# Designing an antibody Fv against a CopY family regulator

The target is a CopY family transcriptional regulator from an unclassified Streptomyces, or possibly one domain of it.

Target sequence: MADRTTGGAGHSRRRGRGALEAEMLGALRQASTPATVGWVQERLGGDLAYTTVMTILTRLHAKGAVVRERVGQSFQWTLISRGAP

Starting Fv, numbered sequentially along its heavy (H:) and light (L:) chains: VH: EVQLQESGPSLVKPSQTLSLTCSVTGDSITNDFWSWIRKFPGNKLEYMGYITFDGGTVYHPSLKSRISITRDTSKNQHYLQLSSVTTEDTATYYCANFTGDYWGEGTLVTVSA VL: DIVLTQSPATLSVTPGDSVSLSCRASQSDDIDIHWYQQKSHESPRLLIKYDSILASGIPSRFSGSGSGTDFTLSINSVETEDFGMYFCQQEYGDFITFGGGTKLEIK

A model of the two together, with the target as the first chain:
């Protein structure tokens, strides 16, 4: 019942790695253009390793929650609710 | 259709480095993450680690001092190196894509004097 | 660390029986559970992804359920082709591990 650990804005988040999917979706919802891994990393406070952010975004893509587009040697990510830009 | 095939030696001596190749056909390795998994005698599986689109790696903590996963995008191959092996590293080694949809046939590696 | 405990270690059944295989996680934080089958001399085969989603090409007699720390793979009316090893796998961010496995064997 009382296992909620959602924090307020601006303080360190105490969620497990899987719980960060919701925060990444929230960040992508606020993005005005397709997002890079670095942008998402910074938006979440910068505490997660780049590879960890990429892994979670890749899992969200596998779940059908986001789409990706190759741009050069990397990917940019968008919520599936609008389709890919 | 994506296909994966492991290759490398079937016998390695203790203290040597185990080196395996995964050859991927039917897709570019830059389009997915790629994993190494092993099955021990006694039917226990261990997820060893993976390599990302751009060559970043994540390893199981118990292997981090001995494991290296690398790739060659021009050959569409990725590689496992496991150093300082012991008989406890005897296992069937598999490569797979990150989501587990495609697996190689596996290759048995025996570590024995 | 997240530890996955699978039970029973061995389950002996007759074709036609319906069975449930258990996977218990040591933590309940937003983990994803996947289920794999591995028959003798074969590579693992993905059966169920993200707790309850049937993987492509997998017969509907397989299903996954559970939440929190307790997850179940169910097989309705076991067929002779179903005997072998079953593994749960957890994903928790970039940390991925397997359970110890359950052997499904003919009685």
């Amino acid at each position: 019942m009382a296992d909620r650990t959602t924090g307020g804005a601006g303080h360190s988040r105490r969620r497990g790695r899987g719980a960060l999917e919701a925060e990444m979706l929230g960040a992508l919802r606020q993005a005005s253009t397709p997002a890079t891994v670095g942008w998402v990393q910074e938006r979440l406070g910068g505490d997660l390793a780049y590879t960890t952010v990429m892994t979670i975004l890749t899992r969200l893509h596998a779940k059908g929650a986001v789409v990706r587009e190759r741009v050069g040697q990397s990917f940019q990510w968008t919520l599936i609710s609008r389709g890919a830009p | 259709e994506v296909q994966l095939q492991e290759s490398g030696p079937s016998l390695v001596k203790p203290s040597q480095t185990l080196s395996l190749t995964c050859s991927v056909t039917g897709d570019s390795i830059t389009n997915d993450f790629w994993s190494w998994i092993r099955k021990f005698p006694g039917n226990k599986l261990e997820y060893m680690g993976y390599i990302t689109f751009d060559g970043g790696t994540v390893y199981h903590p118990s292997l981090k001092s001995r494991i290296s996963i690398t790739r060659d995008t021009s050959k569409n191959q990725h590689y496992l190196q496991l150093s300082s092996v012991t008989t406890e590293d005897t296992a069937t080694y598999y490569c797979a894509n990150f989501t587990g949809d495609y697996w190689g046939e596996g290759t048995l590696v025996t570590v024995s004097a | 660390d997240i530890v996955l405990t699978q039970s029973p270690a061995t389950l002996s059944v007759t074709p036609g029986d319906s069975v449930s295989l258990s996977c218990r996680a040591s933590q309940s934080d937003d983990i994803d559970i996947h289920w794999y089958q591995q028959k003798s001399h074969e590579s693992p085969r993905l059966l169920i992804k993200y707790d309850s989603i049937l993987a492509s090409g997998i017969p509907s007699r397989f299903s996954g359920s559970g939440s929190g720390t307790d997850f179940t793979l169910s097989i309705n009316s076991v067929e002779t082709e179903d005997f072998g090893m079953y593994f749960c796998q957890q994903e928790y961010g970039d940390f991925i591990t397997f359970g110890g496995g359950t052997k499904l064997e003919i009685k």

All structures and outcomes here are computed predictions, untested by experiment.

## The heavy-chain loops and CDR-L3

H:Thr57 in CDR-H2 only grazes the target's Thr51 (target residues carry no prefix), while H:Phe98 in CDR-H3 rests against Thr55. What happens with H:T57Q and H:F98Y together?

Result: The design is disfavored by the calculation, so the starting Fv remains the parent sequence, the one on which new mutations are made. H:Gln57 gains nothing, and H:Tyr98 only brushes Thr55 and Arg59. The added hydroxyl may unseat the ring, though neither mutation is tested alone.

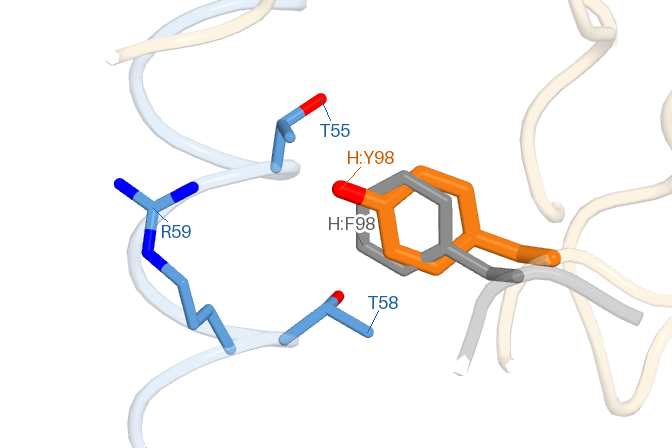
H:F98Y is shown near Thr55, Thr58 and Arg59, with the old side chain gray, the new one orange and target residues blue. Dashes in these pictures mark polar contacts in a single prediction; some don't hold up in repeat predictions, and the text doesn't count them.

In CDR-L3, L:Gly93 hydrogen-bonds to Arg59 through its backbone, and L:Phe95 has no lasting target contact. How do L:G93Y and L:F95S fare?

Result: The calculation favors the pair, and both enter the parent sequence. L:Tyr93 keeps the backbone bond and lies against Leu20, Leu48 and Thr52, while L:Ser95 stays out of contact. A ring covering nonpolar surface that glycine cannot reach is a plausible reason, but the serine may contribute too.

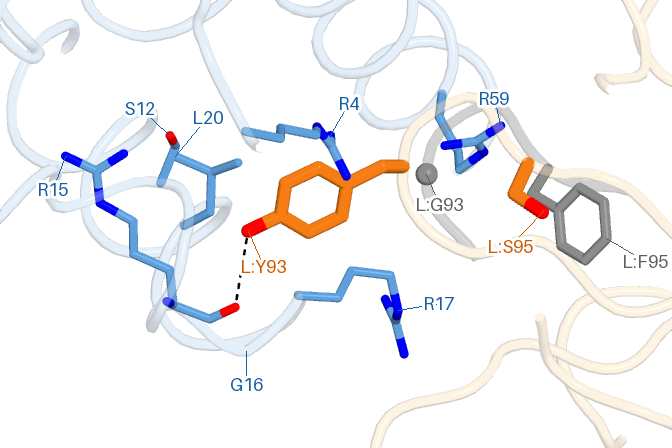
L:G93Y and L:F95S are shown with target residues including Arg15, Arg17, Leu20 and Arg59.

H:Asn31 in CDR-H1 hydrogen-bonds to Arg70 and, through its backbone, to Arg68. What does H:N31P do?

Result: Proline is disfavored and is not kept. It preserves the bond to Arg68 and meets Phe75, but the bond to Arg70 goes, as does the one between the H:Thr30 backbone and Arg70. The new nonpolar contact apparently cannot repay those losses.

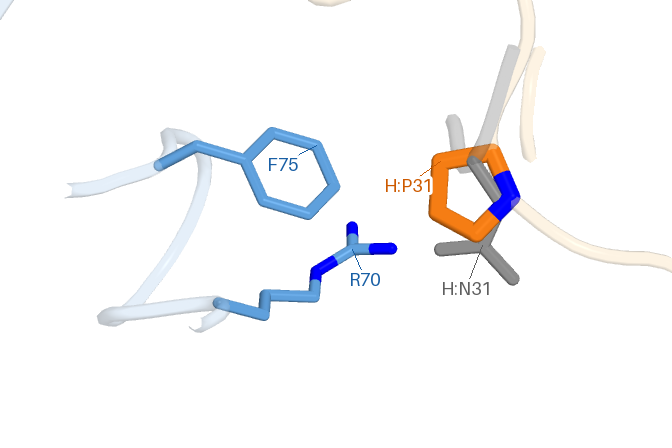
H:N31P is shown beside the target's Arg70 and Phe75.

H:Phe53 in CDR-H2 nestles among Met54, Arg68, Phe75 and Trp77, and L:Tyr50 in CDR-L2 lies along Arg59 and Lys63. What follows from H:F53L with L:Y50L?

Result: This design is strongly disfavored. H:Leu53 retains the same neighbors, but L:Leu50 reaches only Lys63. New contacts elsewhere, including a hydrogen bond from H:Asp54 to the target's Tyr50, do not compensate. Leucine probably offers less surface than the flat rings it replaces.

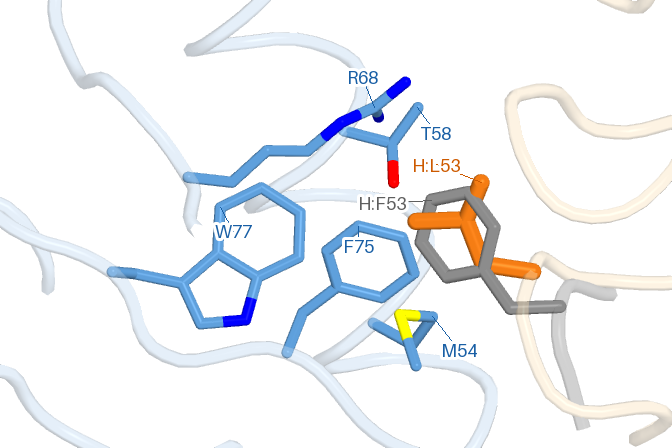
H:F53L is shown among the target's Met54, Thr58, Arg68, Phe75 and Trp77.

## Around the target's helices

L:Asp32 in CDR-L1 forms a salt bridge with Lys63 but sits near the similarly charged Glu21. L:Tyr92 in CDR-L3 has no stable contact in the parent sequence. How does the calculation treat L:D32S with L:Y92H?

Result: It disfavors them. L:Ser32 hydrogen-bonds to Arg17, and L:His92 skims Arg59. Losing the salt bridge may cost more than easing the repulsion returns, although the histidine's share is unknown.

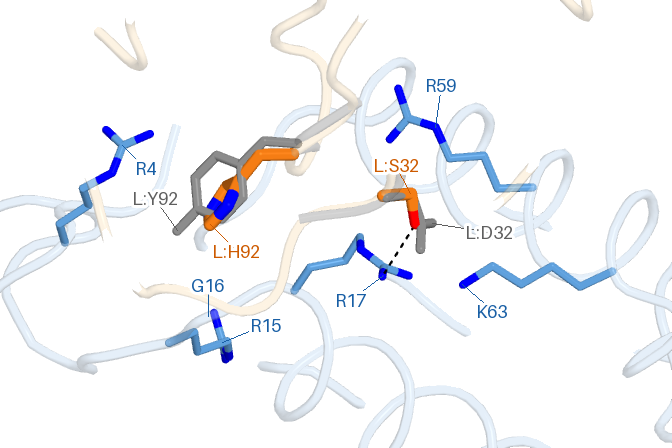
L:D32S and L:Y92H are shown with target residues including Arg17, Arg59 and Lys63.

H:Thr52 in CDR-H2 sits against Met54. What is the effect of H:T52Y?

Result: Tyrosine is strongly disfavored. The model cannot place this complex reliably, so its contacts are unknown. One possibility is that a large ring does not fit the space threonine occupies.

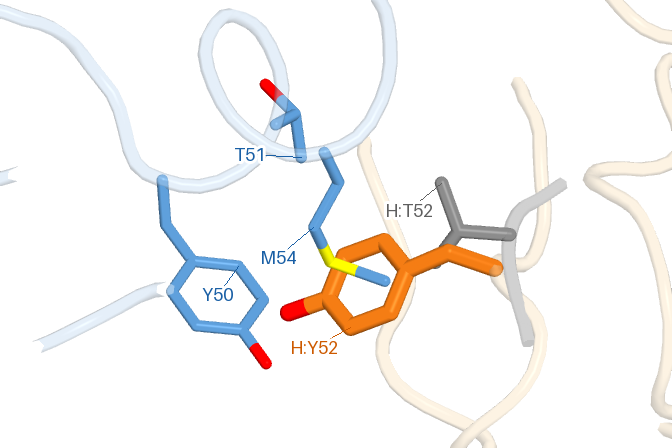
H:T52Y is shown with the target's Tyr50, Thr51 and Met54.

With H:Phe98 against Thr55 and L:Asp32 paired with Lys63 near Glu21, what comes of H:F98M plus L:D32G?

Result: The calculation strongly disfavors the combination. H:Met98 contacts both Thr55 and Thr58, but L:Gly32 has only a faint contact with Arg17. The missing salt bridge is again a suspect, alongside a more flexible loop and the loss of an aromatic ring.

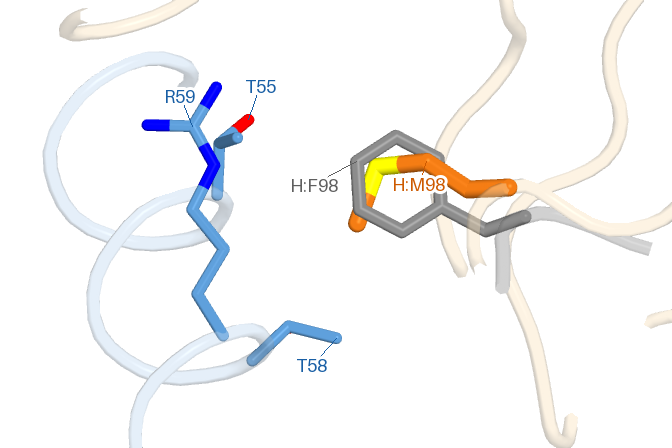
H:F98M is shown near the target's Thr55, Thr58 and Arg59.

H:Phe53 still touches Met54, Arg68, Phe75 and Trp77 in the parent sequence. What does H:F53L do on its own?

Result: The single mutation is disfavored. Leucine loses Met54 here while holding the others, which suggests that a ring fills this largely nonpolar patch more completely. The penalty is milder than when L:Y50L accompanies it, implying that L:Tyr50 matters as well.

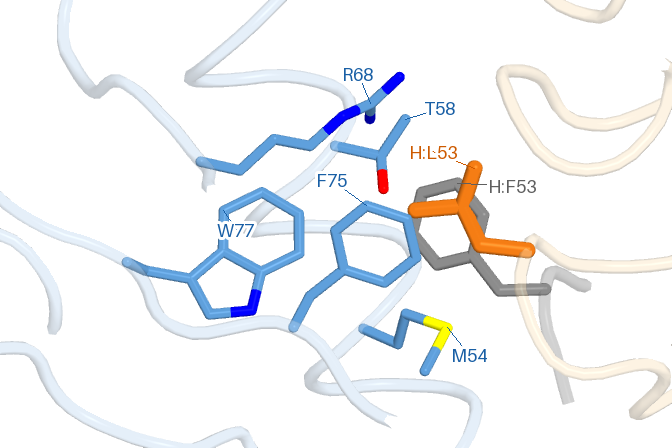
H:F53L is shown with the target's Met54, Thr58, Arg68, Phe75 and Trp77.

H:Tyr50 in CDR-H2 both leans on Thr55 and hydrogen-bonds to it. How does H:Y50H compare?

Result: Histidine is strongly disfavored by the calculation. It hardly reaches Thr55, and a new bond from L:Tyr92 to the Arg15 backbone does not offset that. Tyrosine's length and terminal hydroxyl seem well matched to this gap.

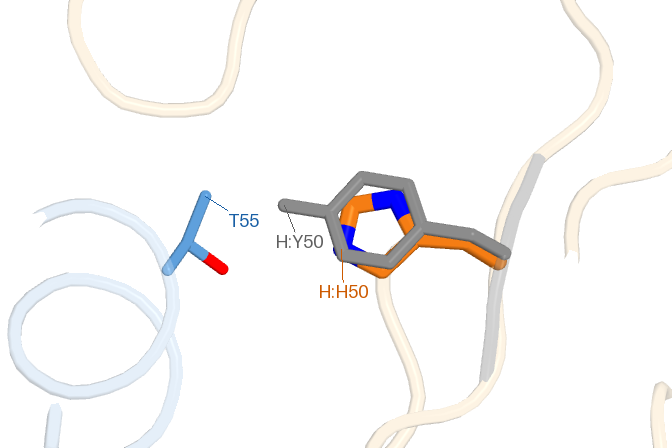
H:Y50H is shown beside the target's Thr55.

## CDR-H1 and the light-chain loops

H:Asn31 bonds to Arg68 and Arg70, while L:Asp30 in CDR-L1 lightly touches Arg17 and Gly18. What if H:N31Y and L:D30Y are made together?

Result: The two tyrosines are disfavored. H:Tyr31 keeps its backbone bond to Arg68 but now merely lies against Arg70, and L:Tyr30 bonds to Arg17 through its backbone. As with proline at H:31, the lost hydrogen bond to Arg70 may be part of the cost.

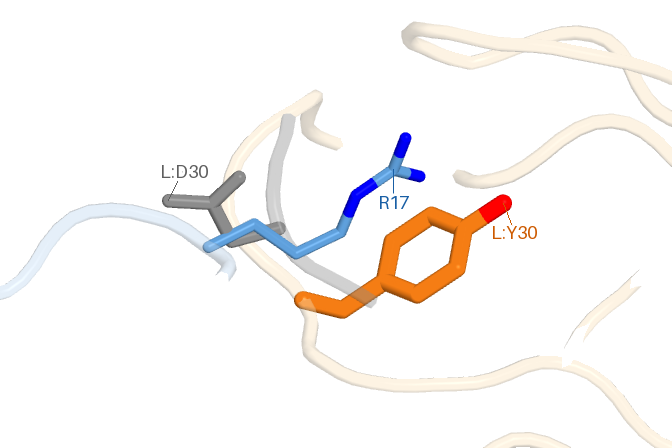
L:D30Y is shown near the target's Arg17, with the old binder overlaid on the new pose.

L:Asp94 in CDR-L3 makes a hydrogen bond to Thr52. Where does L:D94T lead?

Result: Threonine is favored and joins the parent sequence. It gives up the hydrogen bond and fits against both Thr52 and Thr55. A small, neutral side chain with a methyl group probably suits these threonines better than a carboxylate, which is costly to withdraw from water.

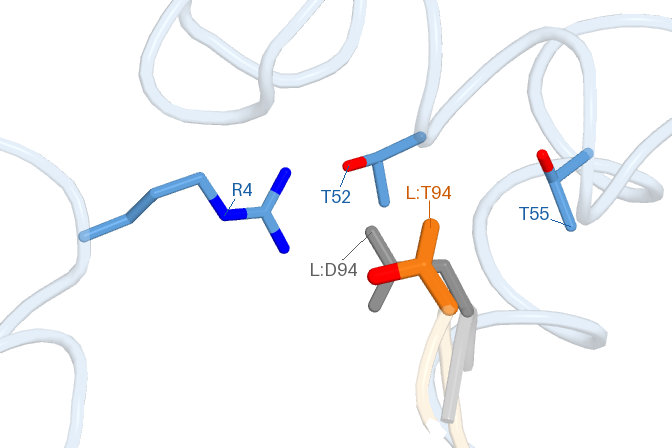
L:D94T is shown with the target's Arg4, Thr52 and Thr55.

L:Ile31 in CDR-L1 makes only glancing contact with Arg17. How does L:I31V fare?

Result: The calculation is essentially indifferent, and isoleucine stays. Valine grazes Arg17 in the same way, so the extra carbon seems to do little at the interface.

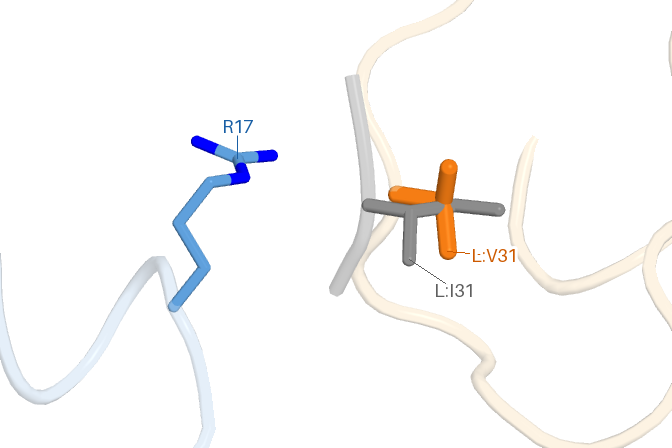
L:I31V is shown beside the target's Arg17.

H:Phe33 in CDR-H1 covers Met54, Thr55 and Thr58, and H:Phe53 meets Met54, Arg68, Phe75 and Trp77. What is the outcome of H:F33S with H:F53Y?

Result: The pair is strongly disfavored. H:Ser33 has no persistent contact, whereas H:Tyr53 keeps all but Arg68. Elsewhere, H:Asp54 gains contact with Met54, and L:Tyr93 loses a bond to the Arg15 backbone. Uncovering the helix beneath H:Phe33 is the likeliest cause, though it is not isolated.

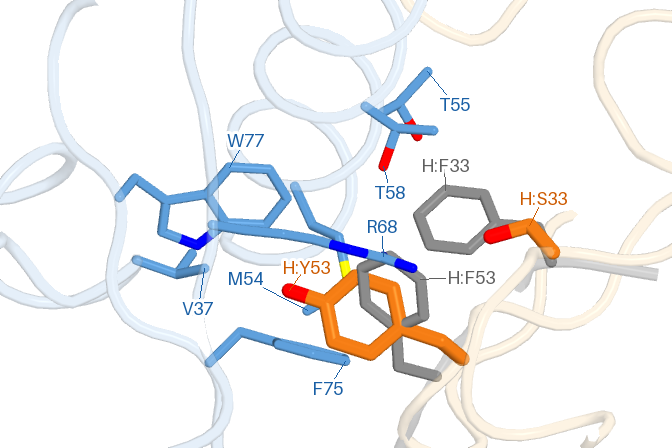
H:F33S and H:F53Y are shown with target residues including Met54, Thr55, Thr58, Phe75 and Trp77.

## CDR-L1, CDR-H2 and their surroundings

L:Asp29 in CDR-L1 is just within reach of Arg14 and Arg17. What does L:D29E bring?

Result: It is neither favored nor disfavored, and the parent sequence stands. Glutamate keeps the charge but only brushes Arg14, so its extra length appears to buy nothing. H:Tyr50 also loses its close fit against Thr55, without an evident penalty.

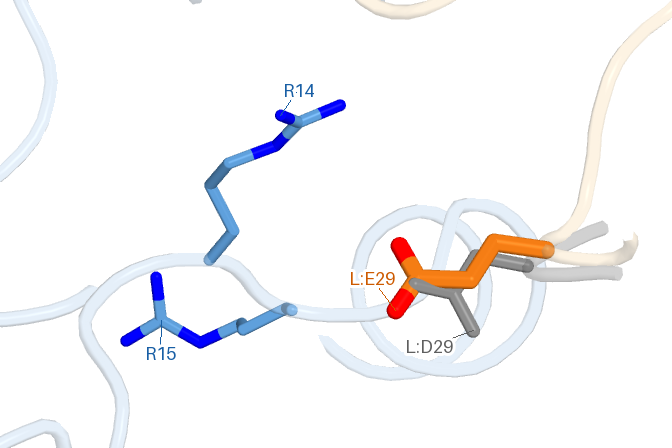
L:D29E is shown near the target's Arg14 and Arg15.

H:Asp54 in CDR-H2 lightly touches the target's Tyr50 and Met54. What happens with H:D54S?

Result: The calculation disfavors serine. It makes the same faint contacts, while L:Tyr93 loses its bond to the Arg15 backbone. The local contacts do not explain this outcome.

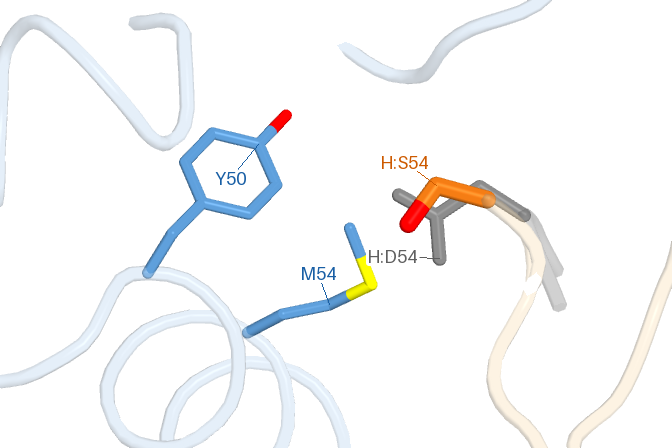
H:D54S is shown with the target's Tyr50 and Met54.

L:Asp30 now sits against Gly16 and Arg17 and hydrogen-bonds to the backbones of Arg17 and Gly18, while L:Thr94 meets Thr52 and Thr55. How do L:D30E and L:T94F compare?

Result: Together they are disfavored. L:Glu30 is left with a bond from its own backbone to Arg17, and L:Phe94 touches only Thr52. Both sites may prefer a shorter side chain, but either mutation could account for the result.

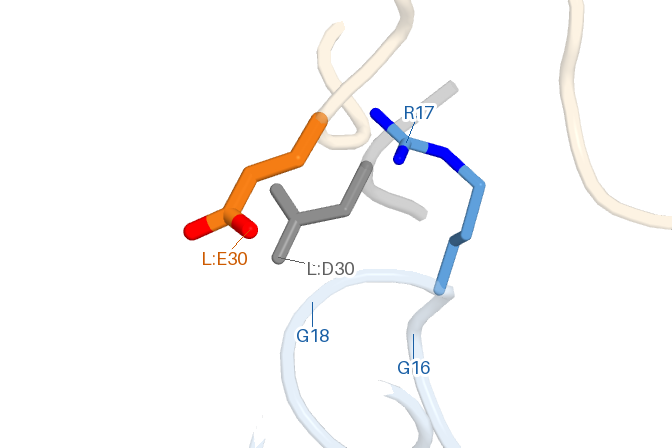
L:D30E is shown beside the target's Gly16, Arg17 and Gly18.

L:Asp29 remains on the fringe of Arg14 and Arg17. What is the effect of removing its charge with L:D29N?

Result: The calculation shows no clear preference, so aspartate is retained. Asparagine makes no steady contact, consistent with a peripheral position. The bond from L:Tyr93 to Arg15 disappears here too, which suggests that this bond counts for little by itself.

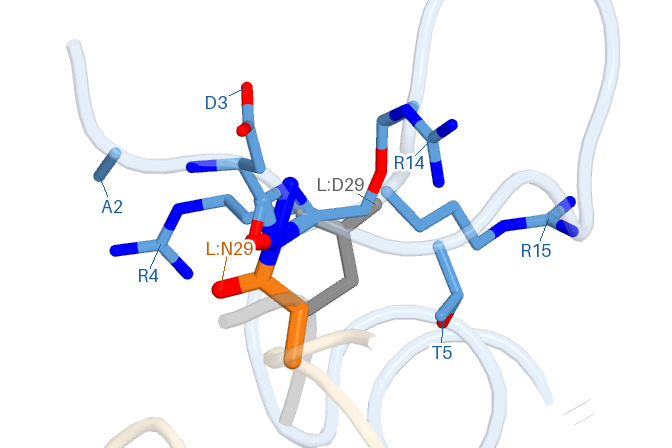
L:D29N is shown with target residues including Arg4, Arg14 and Arg15.

H:Phe53 contacts Met54, Arg68, Phe75 and Trp77, whereas L:Ile53 in CDR-L2 has no regular partner on the target. What comes of H:F53Y with L:I53R?

Result: This design is favored by the calculation, and both mutations are kept. L:Arg53 lies along Lys63 and hydrogen-bonds to its backbone. H:Tyr53 holds Met54, Phe75 and Trp77, and H:Asp54 gains contact with Met54. Arginine's reach plausibly helps, although neither mutation is isolated. Tyrosine's presence in a favored design also points to H:F33S as the trouble in their earlier pairing.

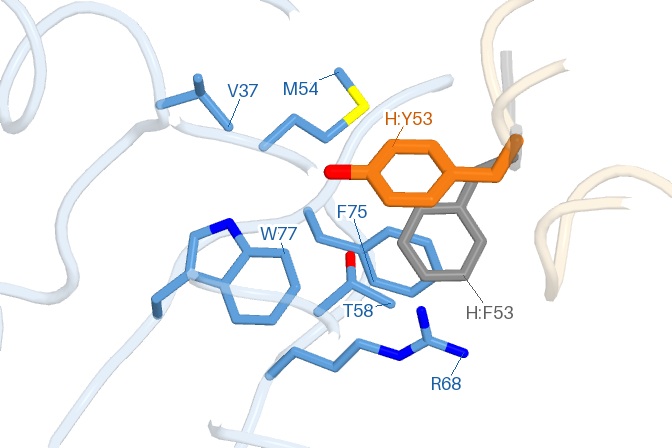
H:F53Y is shown among target residues including Met54, Arg68, Phe75 and Trp77.

## The whole interface

The best design carries H:F53Y, L:I53R, L:G93Y, L:D94T and L:F95S. It is strongly favored over the starting Fv, and its interface is predicted with confidence.

Final sequence: VH: EVQLQESGPSLVKPSQTLSLTCSVTGDSITNDFWSWIRKFPGNKLEYMGYITYDGGTVYHPSLKSRISITRDTSKNQHYLQLSSVTTEDTATYYCANFTGDYWGEGTLVTVSA VL: DIVLTQSPATLSVTPGDSVSLSCRASQSDDIDIHWYQQKSHESPRLLIKYDSRLASGIPSRFSGSGSGTDFTLSINSVETEDFGMYFCQQEYYTSITFGGGTKLEIK

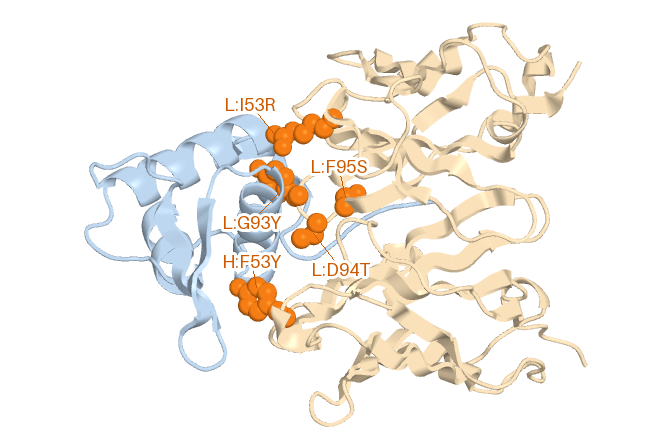
The final complex is shown with the target pale blue, the binder pale orange and side chains that differ from the start as orange spheres.

On the heavy chain, the predictions favor aromatic cover for the helix bearing Met54, Thr55 and Thr58 and for nearby Phe75 and Trp77. That cover comes from H:Phe33, H:Tyr50, H:Phe98 and a ring at H:53. They also favor a small threonine at H:52, aspartate at H:54, and an asparagine at H:31 that can hydrogen-bond to Arg70.

On the light chain, favored designs surround Arg59 and Lys63 with salt bridges from L:Glu91 and L:Asp32, the ring of L:Tyr50 and the long side chain of L:Arg53. They place L:Tyr93 against Leu20 and Arg17, compact L:Thr94 against Thr52 and Thr55, and short L:Asp30 beside Gly18. L:29 and L:31 tolerate conservative mutations.

The predictions argue against shrinking the contacting aromatics, adding bulk at H:52, or giving up the hydrogen bonds to Arg70 or the salt bridge to Lys63.